Designing a minibinder against a rhodanese-like protein

The target is a rhodanese-like domain-containing protein from a Paracoccaceae bacterium. Its site combines a helical patch rich in aromatic side chains with loops carrying more rings and several arginines.

Target sequence: MAEAPQFEIADLAPDLAWEELATNPGSILVDVRTFPEWSFVGVPDLSEIGKVVIFAEWRSYPHMKPNPGFFGEVESRLDRDWPDAALFICRSGSRSREAAAAFAKEANRTGRRTRCFNVAEGFEGDLDKNSRRGSVNGWKRKGLAWKQS

Starting binder, 74 residues: GIEELMKEAERLIKDDNITKKQVRDLIKKVKEAAPTNKEFFRDLEDWNEDLSPKNIEKIKFIAKLLLKYLKESQ

Here is the predicted structure of the unmutated complex.
Amino acid sequence: MAEAPQFEIADLAPDLAWEELATNPGSILVDVRTFPEWSFVGVPDLSEIGKVVIFAEWRSYPHMKPNPGFFGEVESRLDRDWPDAALFICRSGSRSREAAAAFAKEANRTGRRTRCFNVAEGFEGDLDKNSRRGSVNGWKRKGLAWKQS
Amino acid sequence: GIEELMKEAERLIKDDNITKKQVRDLIKKVKEAAPTNKEFFRDLEDWNEDLSPKNIEKIKFIAKLLLKYLKESQ
């Protein structure tokens, strides 16, 4: 049987992710989607709990190539050193799991104690039978705060 | 070809009377010409369909995304 990865990240359902953000002052949310997704779909809104979402593309639109500047972009938006907890959200959970794992690996490499979490189900959630998102699961389906421009 | 589609996208980006139908048709043409990224086209189709026809700036933004896609496909 294949060995488990050397480090672990945890999945948090959107409600649990909200609870972590609302109750842990040292927690942050990183939205790792792309600028078009933020523009057309909307974004999480943490203003009622006094927080600002960090936006950094994990992969670049339109061809979804890796973004080599990802860590620098996240770090440039931190008010201080790395947080106690970093939660990562994408469309449906795949990109954000990758980003969370990469961030956890970097934390370990540099001696930081940041706990890294993937927001399971993501912002839009899974496709339904009509190939549309937003009706099955995810941040928006749960009724958590979000906004559109 | 690709060059003709890029010119069409550039024209639409400058057109303050751009319509969702024009962009829908352009999405289809670009998908036929450079079909590599199916999720990209699904996204653009969905986003265009959901826009208000009065949201000229976002309709143009979809045309800009098509232009960027075509440029990066060459």

All effects on binding described here, like the structures behind them, are computed and have not been measured in a laboratory. Each variant is made from the best design so far, called the reference, and compared with it. Mutations always belong to the binder and carry forward only where stated.

1. What do F40V, L51F and I62V do? Binder F40 rests on target Y61 and P62, while binder L51 and I62 touch the target's own F40. Prediction: the modelled interface deteriorates sharply. The new F51 and V62 still reach target F40, but binder V40 keeps only target Y61. Binder L44 and W47 leave that tyrosine, and binder N37 loses its hydrogen bond to the target P62 backbone. Valine may be too short to support this loop, though no mutation is isolated.

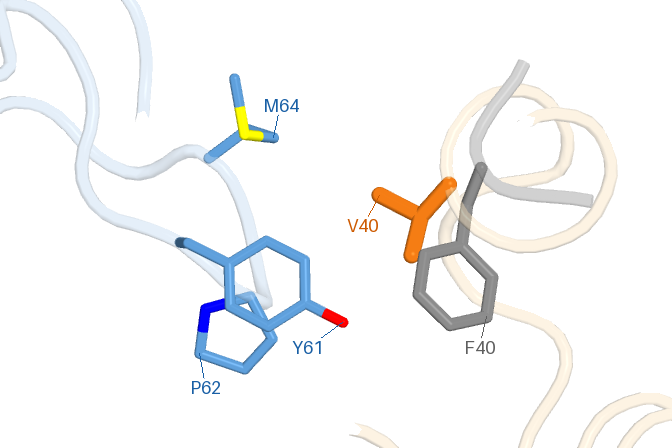
F40V with target Y61, P62 and M64, showing the old side chain in gray, the new in orange and target residues in blue. Each close-up shows one of several predicted models, with close polar atoms joined by dashes; a bond that most other predictions lack is treated as absent in the text.

2. What follows from D50Y, I62A and K68R? Binder D50 grazes target R132, I62 meets target F40, and K68 lies against target P62. Prediction: binding is expected to be much weaker. The binder cannot be placed reliably, so its new contacts are unknown. Alanine may leave a hydrophobic gap, and tyrosine removes a negative charge near an arginine.

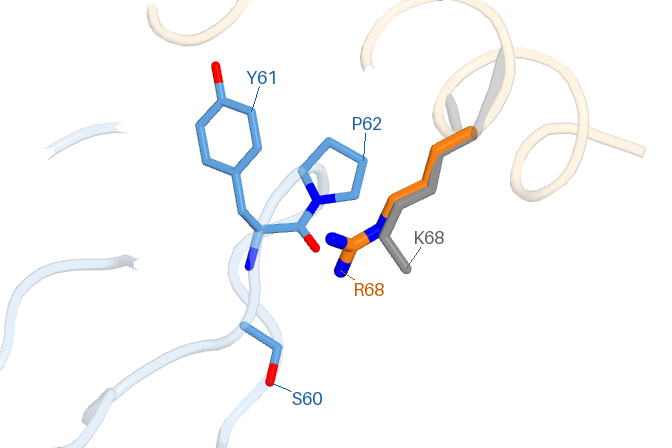
K68R overlaid on the reference pose, with target S60, Y61 and P62.

3. How do L44Y and L65T fare? Both leucines touch target Y61, and L65 also meets target P36. Prediction: this variant is predicted to bind far worse. No dependable arrangement emerges. Tyrosine could crowd the interface, while small, polar threonine could cover the target's rings poorly.

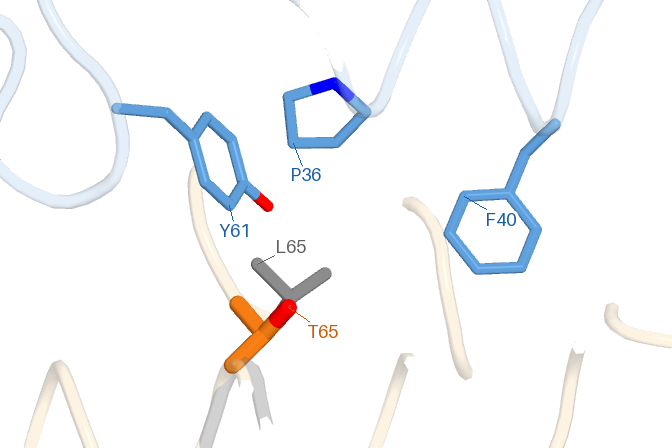
L65T overlaid on the reference pose, with target P36, F40 and Y61.

4. What about I62K with Y69L? Binder I62 sits against target F40, and Y69 against target P62 and H63. Prediction: modelled binding is greatly reduced. The binder's position is uncertain. Plausible costs are a charge beside a nonpolar ring and the loss of tyrosine's flat face, which suits proline and histidine.

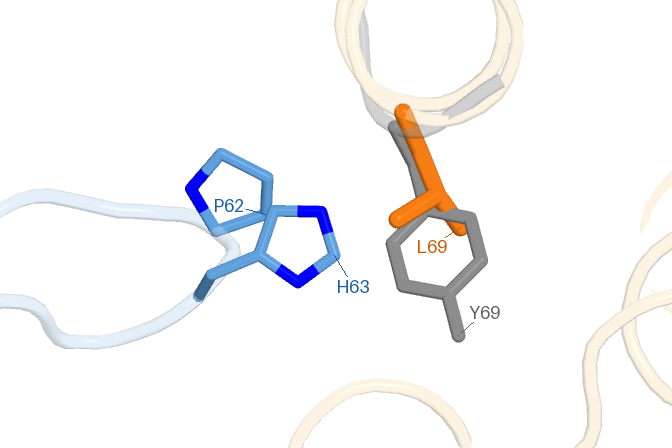
Y69L overlaid on the reference pose, with target P62 and H63.

5. What changes with F40W and D46S? Binder F40 contacts target Y61 and P62, while binder D46, also in helix 3, has no steady partner. Prediction: the modelled interface deteriorates. Tryptophan keeps only target Y61, binder L44 and W47 lose that residue, and the hydrogen bond from binder N37 disappears. The same losses accompanied valine, suggesting that phenylalanine's particular shape matters.

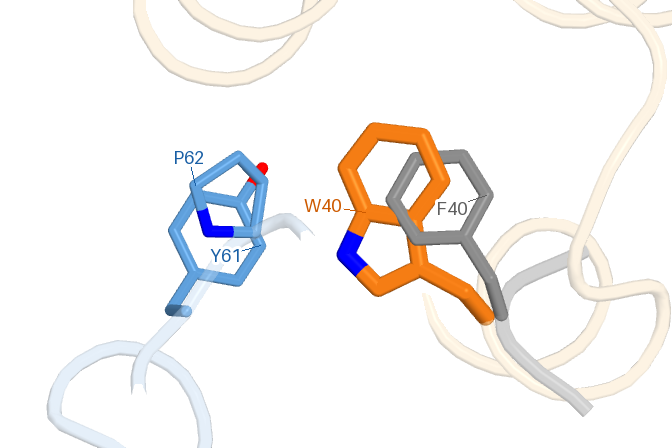
F40W with target Y61 and P62.

6. What do R42K, D43Y and D46A do to helix 3? Binder R42 brushes target L127, D43 forms a salt bridge with target R91, and D46 has no lasting contact. Prediction: they are predicted to diminish binding greatly. There is no reliable pose to inspect. Neutral tyrosine cannot form the salt bridge, making D43Y a plausible cause.

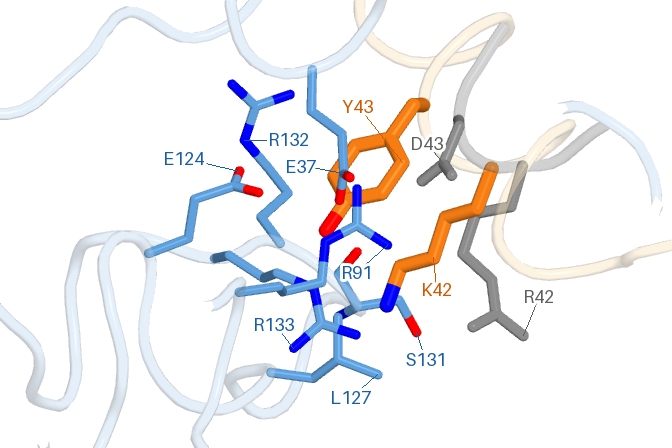
D43Y and R42K overlaid on the reference pose, with target residues including R91 and L127.

7. How does the design respond to L51I and F61Y? Binder L51 touches target F40, and binder F61 covers target F35, P36 and F40. Prediction: computed binding is weaker. Both replacements keep the same partners, so the contacts do not explain the result. The added hydroxyl might suit this nonpolar patch poorly.

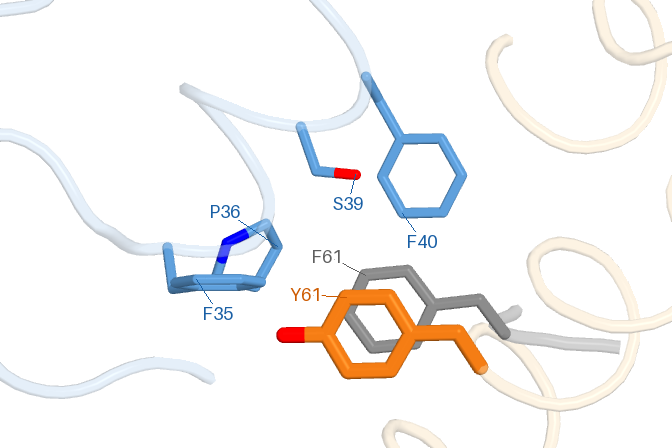
F61Y with target F35, P36, S39 and F40.

8. What happens with D46Q, F61L and L65F? Binder D46 has no steady partner. In helix 4, F61 covers target F35, P36 and F40, and L65 meets target P36 and Y61. Prediction: the modelled interface improves, and this variant becomes the reference. Binder Q46 reaches target R132, L61 keeps only target F40, and F65 spans target F35, P36, F40 and Y61. Moving the ring one helical turn may improve the fit, or glutamine's reach may help. The gain comes despite binder L44 leaving target Y61 and binder R42 approaching the like-charged target R91 and R133.

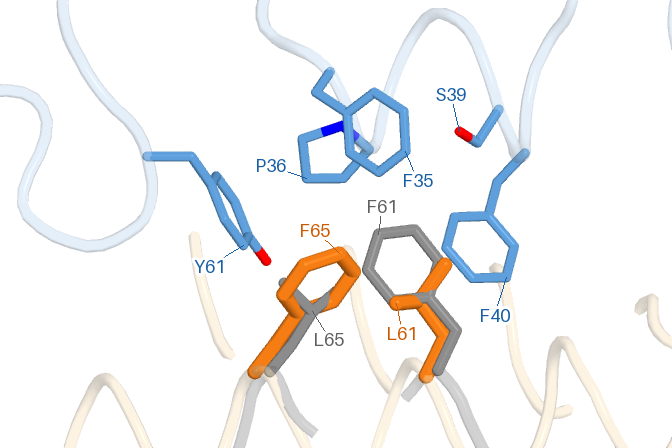
L65F and F61L with target F35, P36, S39, F40 and Y61.

9. What is the effect of R11E with F65L? Binder R11, in helix 1, makes no regular target contact, while F65 spans target F35, P36, F40 and Y61. Prediction: binding is predicted to be much weaker. L65 reaches only target P36 and Y61. Binder D50 loses a salt bridge that the reference makes with target R132, although binder R42 moves clear of the target arginines. Reduced packing may contribute, but its effect cannot be separated from the charge reversal.

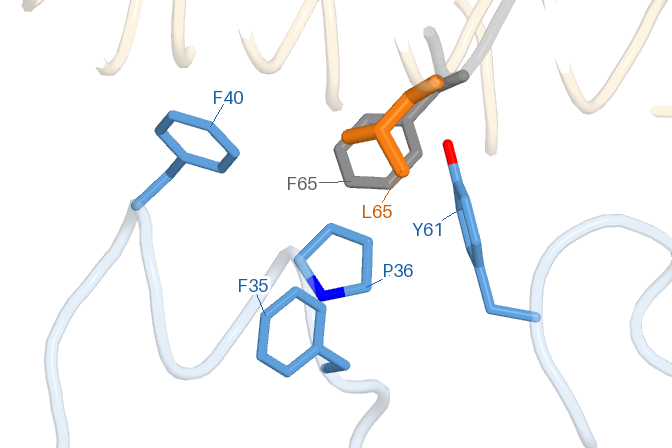
F65L with target F35, P36, F40 and Y61.

10. What if M6K and A34L accompany F65L? Binder M6, in helix 1, and A34, in a loop, lack steady target contacts, whereas F65 covers the aromatic patch. Prediction: the modelled interface deteriorates severely. No trustworthy placement results. Replacing methionine with a charged residue might disturb the binder's own packing, but any of these mutations could contribute.

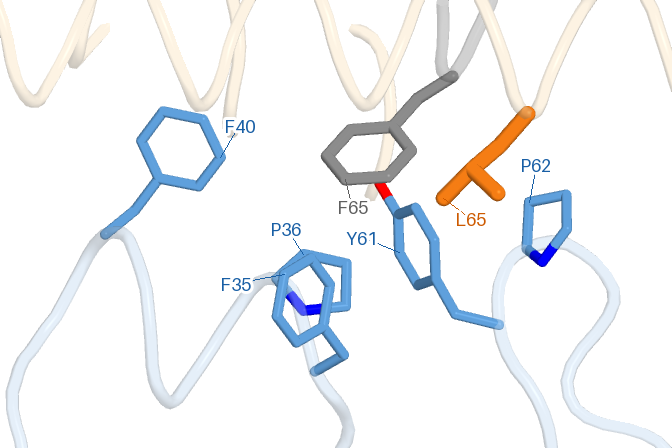
F65L overlaid on the reference pose, with target F35, P36, F40, Y61 and P62.

11. How do R42I, Q46N and E72L fare? Binder R42 sits near target R91 and R133, Q46 rests on target R132, and E72 skims target P62 and H63. Prediction: this variant is expected to bind far worse. Its contacts cannot be assigned with confidence. Any relief of charge repulsion is apparently outweighed, perhaps by asparagine's shorter reach or by hydrophobic groups in polar surroundings.

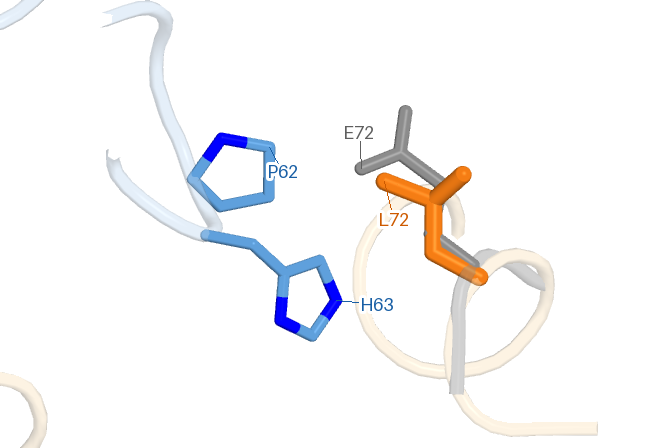
E72L overlaid on the reference pose, with target P62 and H63.

12. What does pairing A63V with F65L do? Binder A63 has no steady target partner, while nearby F65 lies across the aromatic patch. Prediction: computed binding is greatly reduced. The binder shifts, L65 only grazes target F40, and V63 gains no partner. Branched valine may alter how helix 4 sits within the binder.

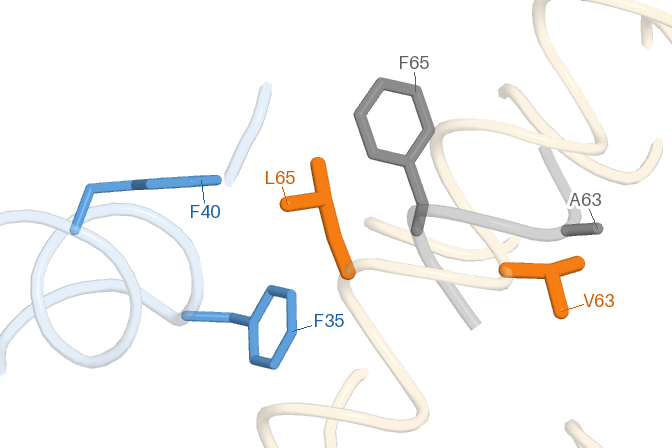
F65L and A63V with target F35 and F40, the reference binder overlaid on the variant's pose.

13. What comes of E39L, Q46K and E49Q? Binder E39 forms a salt bridge with target R91, Q46 touches target R132, and E49 has no consistent contact. Prediction: the mutations are predicted to diminish binding sharply. The pose is unresolved. Removing acids and adding lysine makes helix 3 more positive, probably a poor match for the target's arginines.

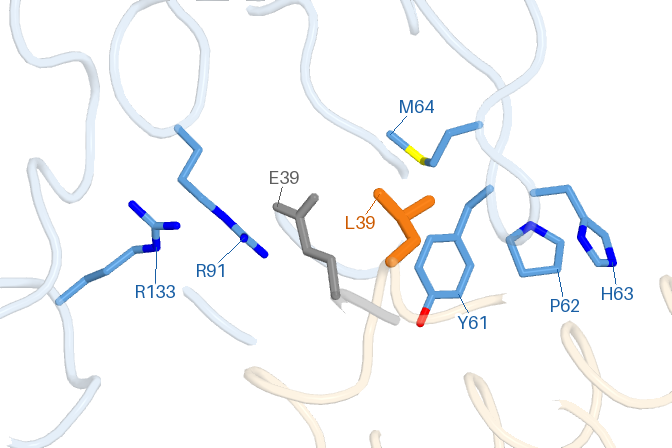
E39L overlaid on the reference pose, with target residues including R91 and R133.

14. What happens when T36E accompanies F65L? Binder T36, in a loop, has no steady target contact, while F65 meets target F35, P36, F40 and Y61. Prediction: modelled binding is stronger, and this variant becomes the reference. E36 has no steady partner either, and L65 touches target P36 and Y61. Binder D43 gains a hydrogen bond to target Y61, binder L61 reaches target F35, and binder R42 no longer crowds target R91. Since the other F65L variants fare badly, the accompanying mutation seems to matter. Glutamate may act indirectly, through overall charge or loop shape.

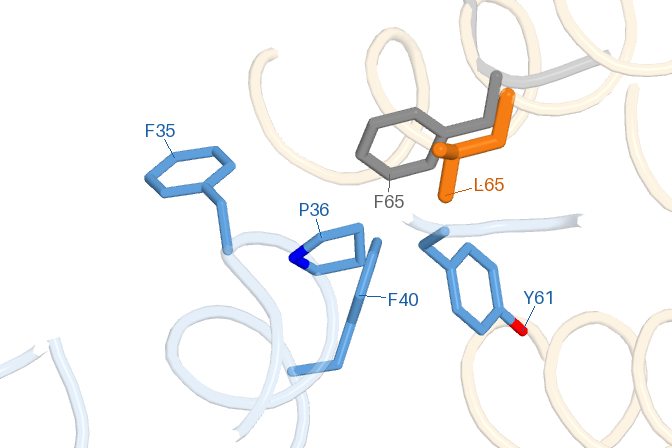
F65L with target F35, P36, F40 and Y61.

15. What do N37M and K58R do? Binder N37 hydrogen-bonds to the backbone of target P62. Binder K58 does likewise with target S39 and leans on target F40. Prediction: the modelled interface deteriorates greatly. The binder has no convincing placement. Methionine cannot reproduce asparagine's hydrogen bond, and arginine's broader tip may not fit where lysine's does.

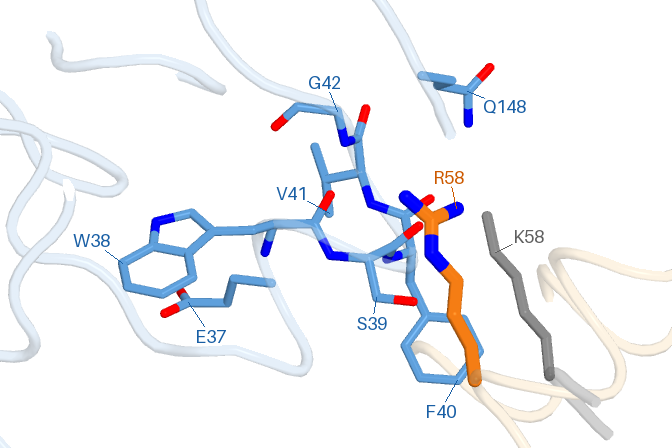
K58R overlaid on the reference pose, with target residues including S39 and F40.

16. How about E39Q, E49D and Y69W? Binder E39 now forms a salt bridge with target R133, E49 brushes target R132, and Y69 rests on target P62 and H63. Prediction: the variant is predicted to bind much worse. W69 keeps the same partners, but Q39 merely grazes target R91 and D49 has no steady contact. Hydrogen bonds from binder N37, D43 and K68 to target Y61 and P62 disappear. The lost charge, the larger ring or both may unsettle the fit against this loop.

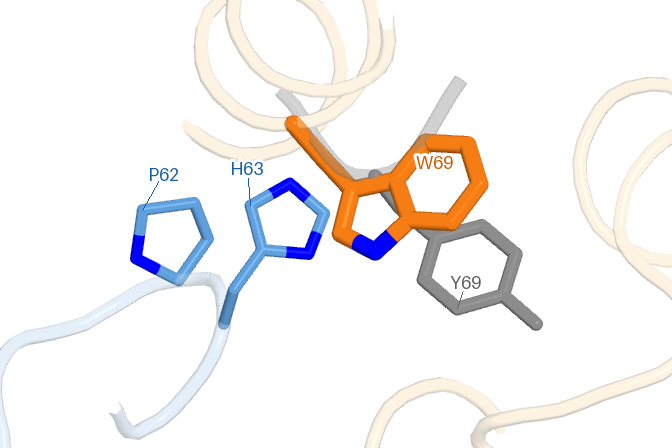
Y69W with target P62 and H63.

17. What results from L51K and E72D? Binder L51 contacts target F40 from a loop, and E72 lies against target H63. Prediction: modelled binding is reduced. D72 retains target H63, but K51 has no steady partner, and binder K68 loses its hydrogen bond to the target Y61 backbone. Lysine probably prefers water, leaving target F40 less covered.

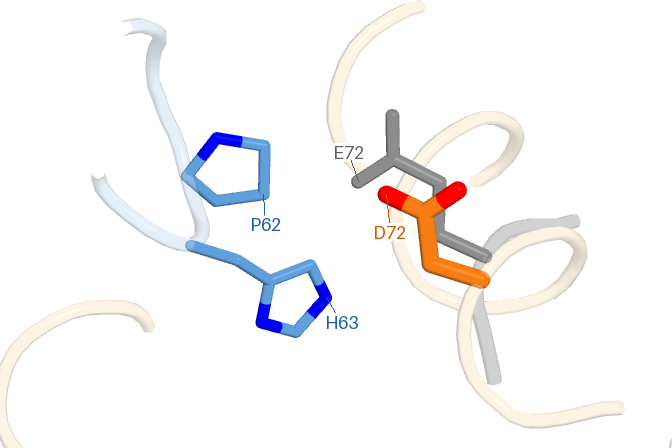
E72D with target P62 and H63.

The best design overall is variant 14, which is predicted to bind far better than the start and has a confidently modelled interface. It carries T36E, D46Q and F61L, with position 65 back to leucine.

Final sequence: GIEELMKEAERLIKDDNITKKQVRDLIKKVKEAAPENKEFFRDLEQWNEDLSPKNIEKIKLIAKLLLKYLKESQ

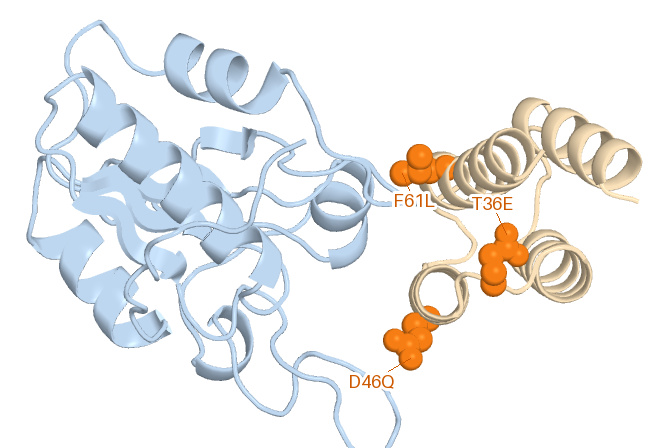
The whole final complex, with the target pale blue, the binder pale orange and side chains that differ from the start as orange spheres.

The predictions favor a hydrophobic binder face over target F35, P36, F40 and Y61. Binder W47, never varied, spans much of this patch, alongside aliphatic L44, L51, L61, I62 and L65. Phenylalanine can also serve at binder position 65, depending on the other mutations. Around target P62, the favored binder rings are F40 and Y69.

At the rim, the favored design has polar side chains. Binder N37, K58 and K68 hydrogen-bond to the target backbone, as does Q46, which reaches target S131. Binder acids E39, D43 and D50 pair with target R133, R91 and R132, respectively.

The predictions argue against shrinking or enlarging binder F40, placing lysine at binder positions 51 or 62, using small residues at 62 or 65, and removing the acids that pair with the target's arginines. Because every variant combines mutations, these preferences are inferences about individual positions.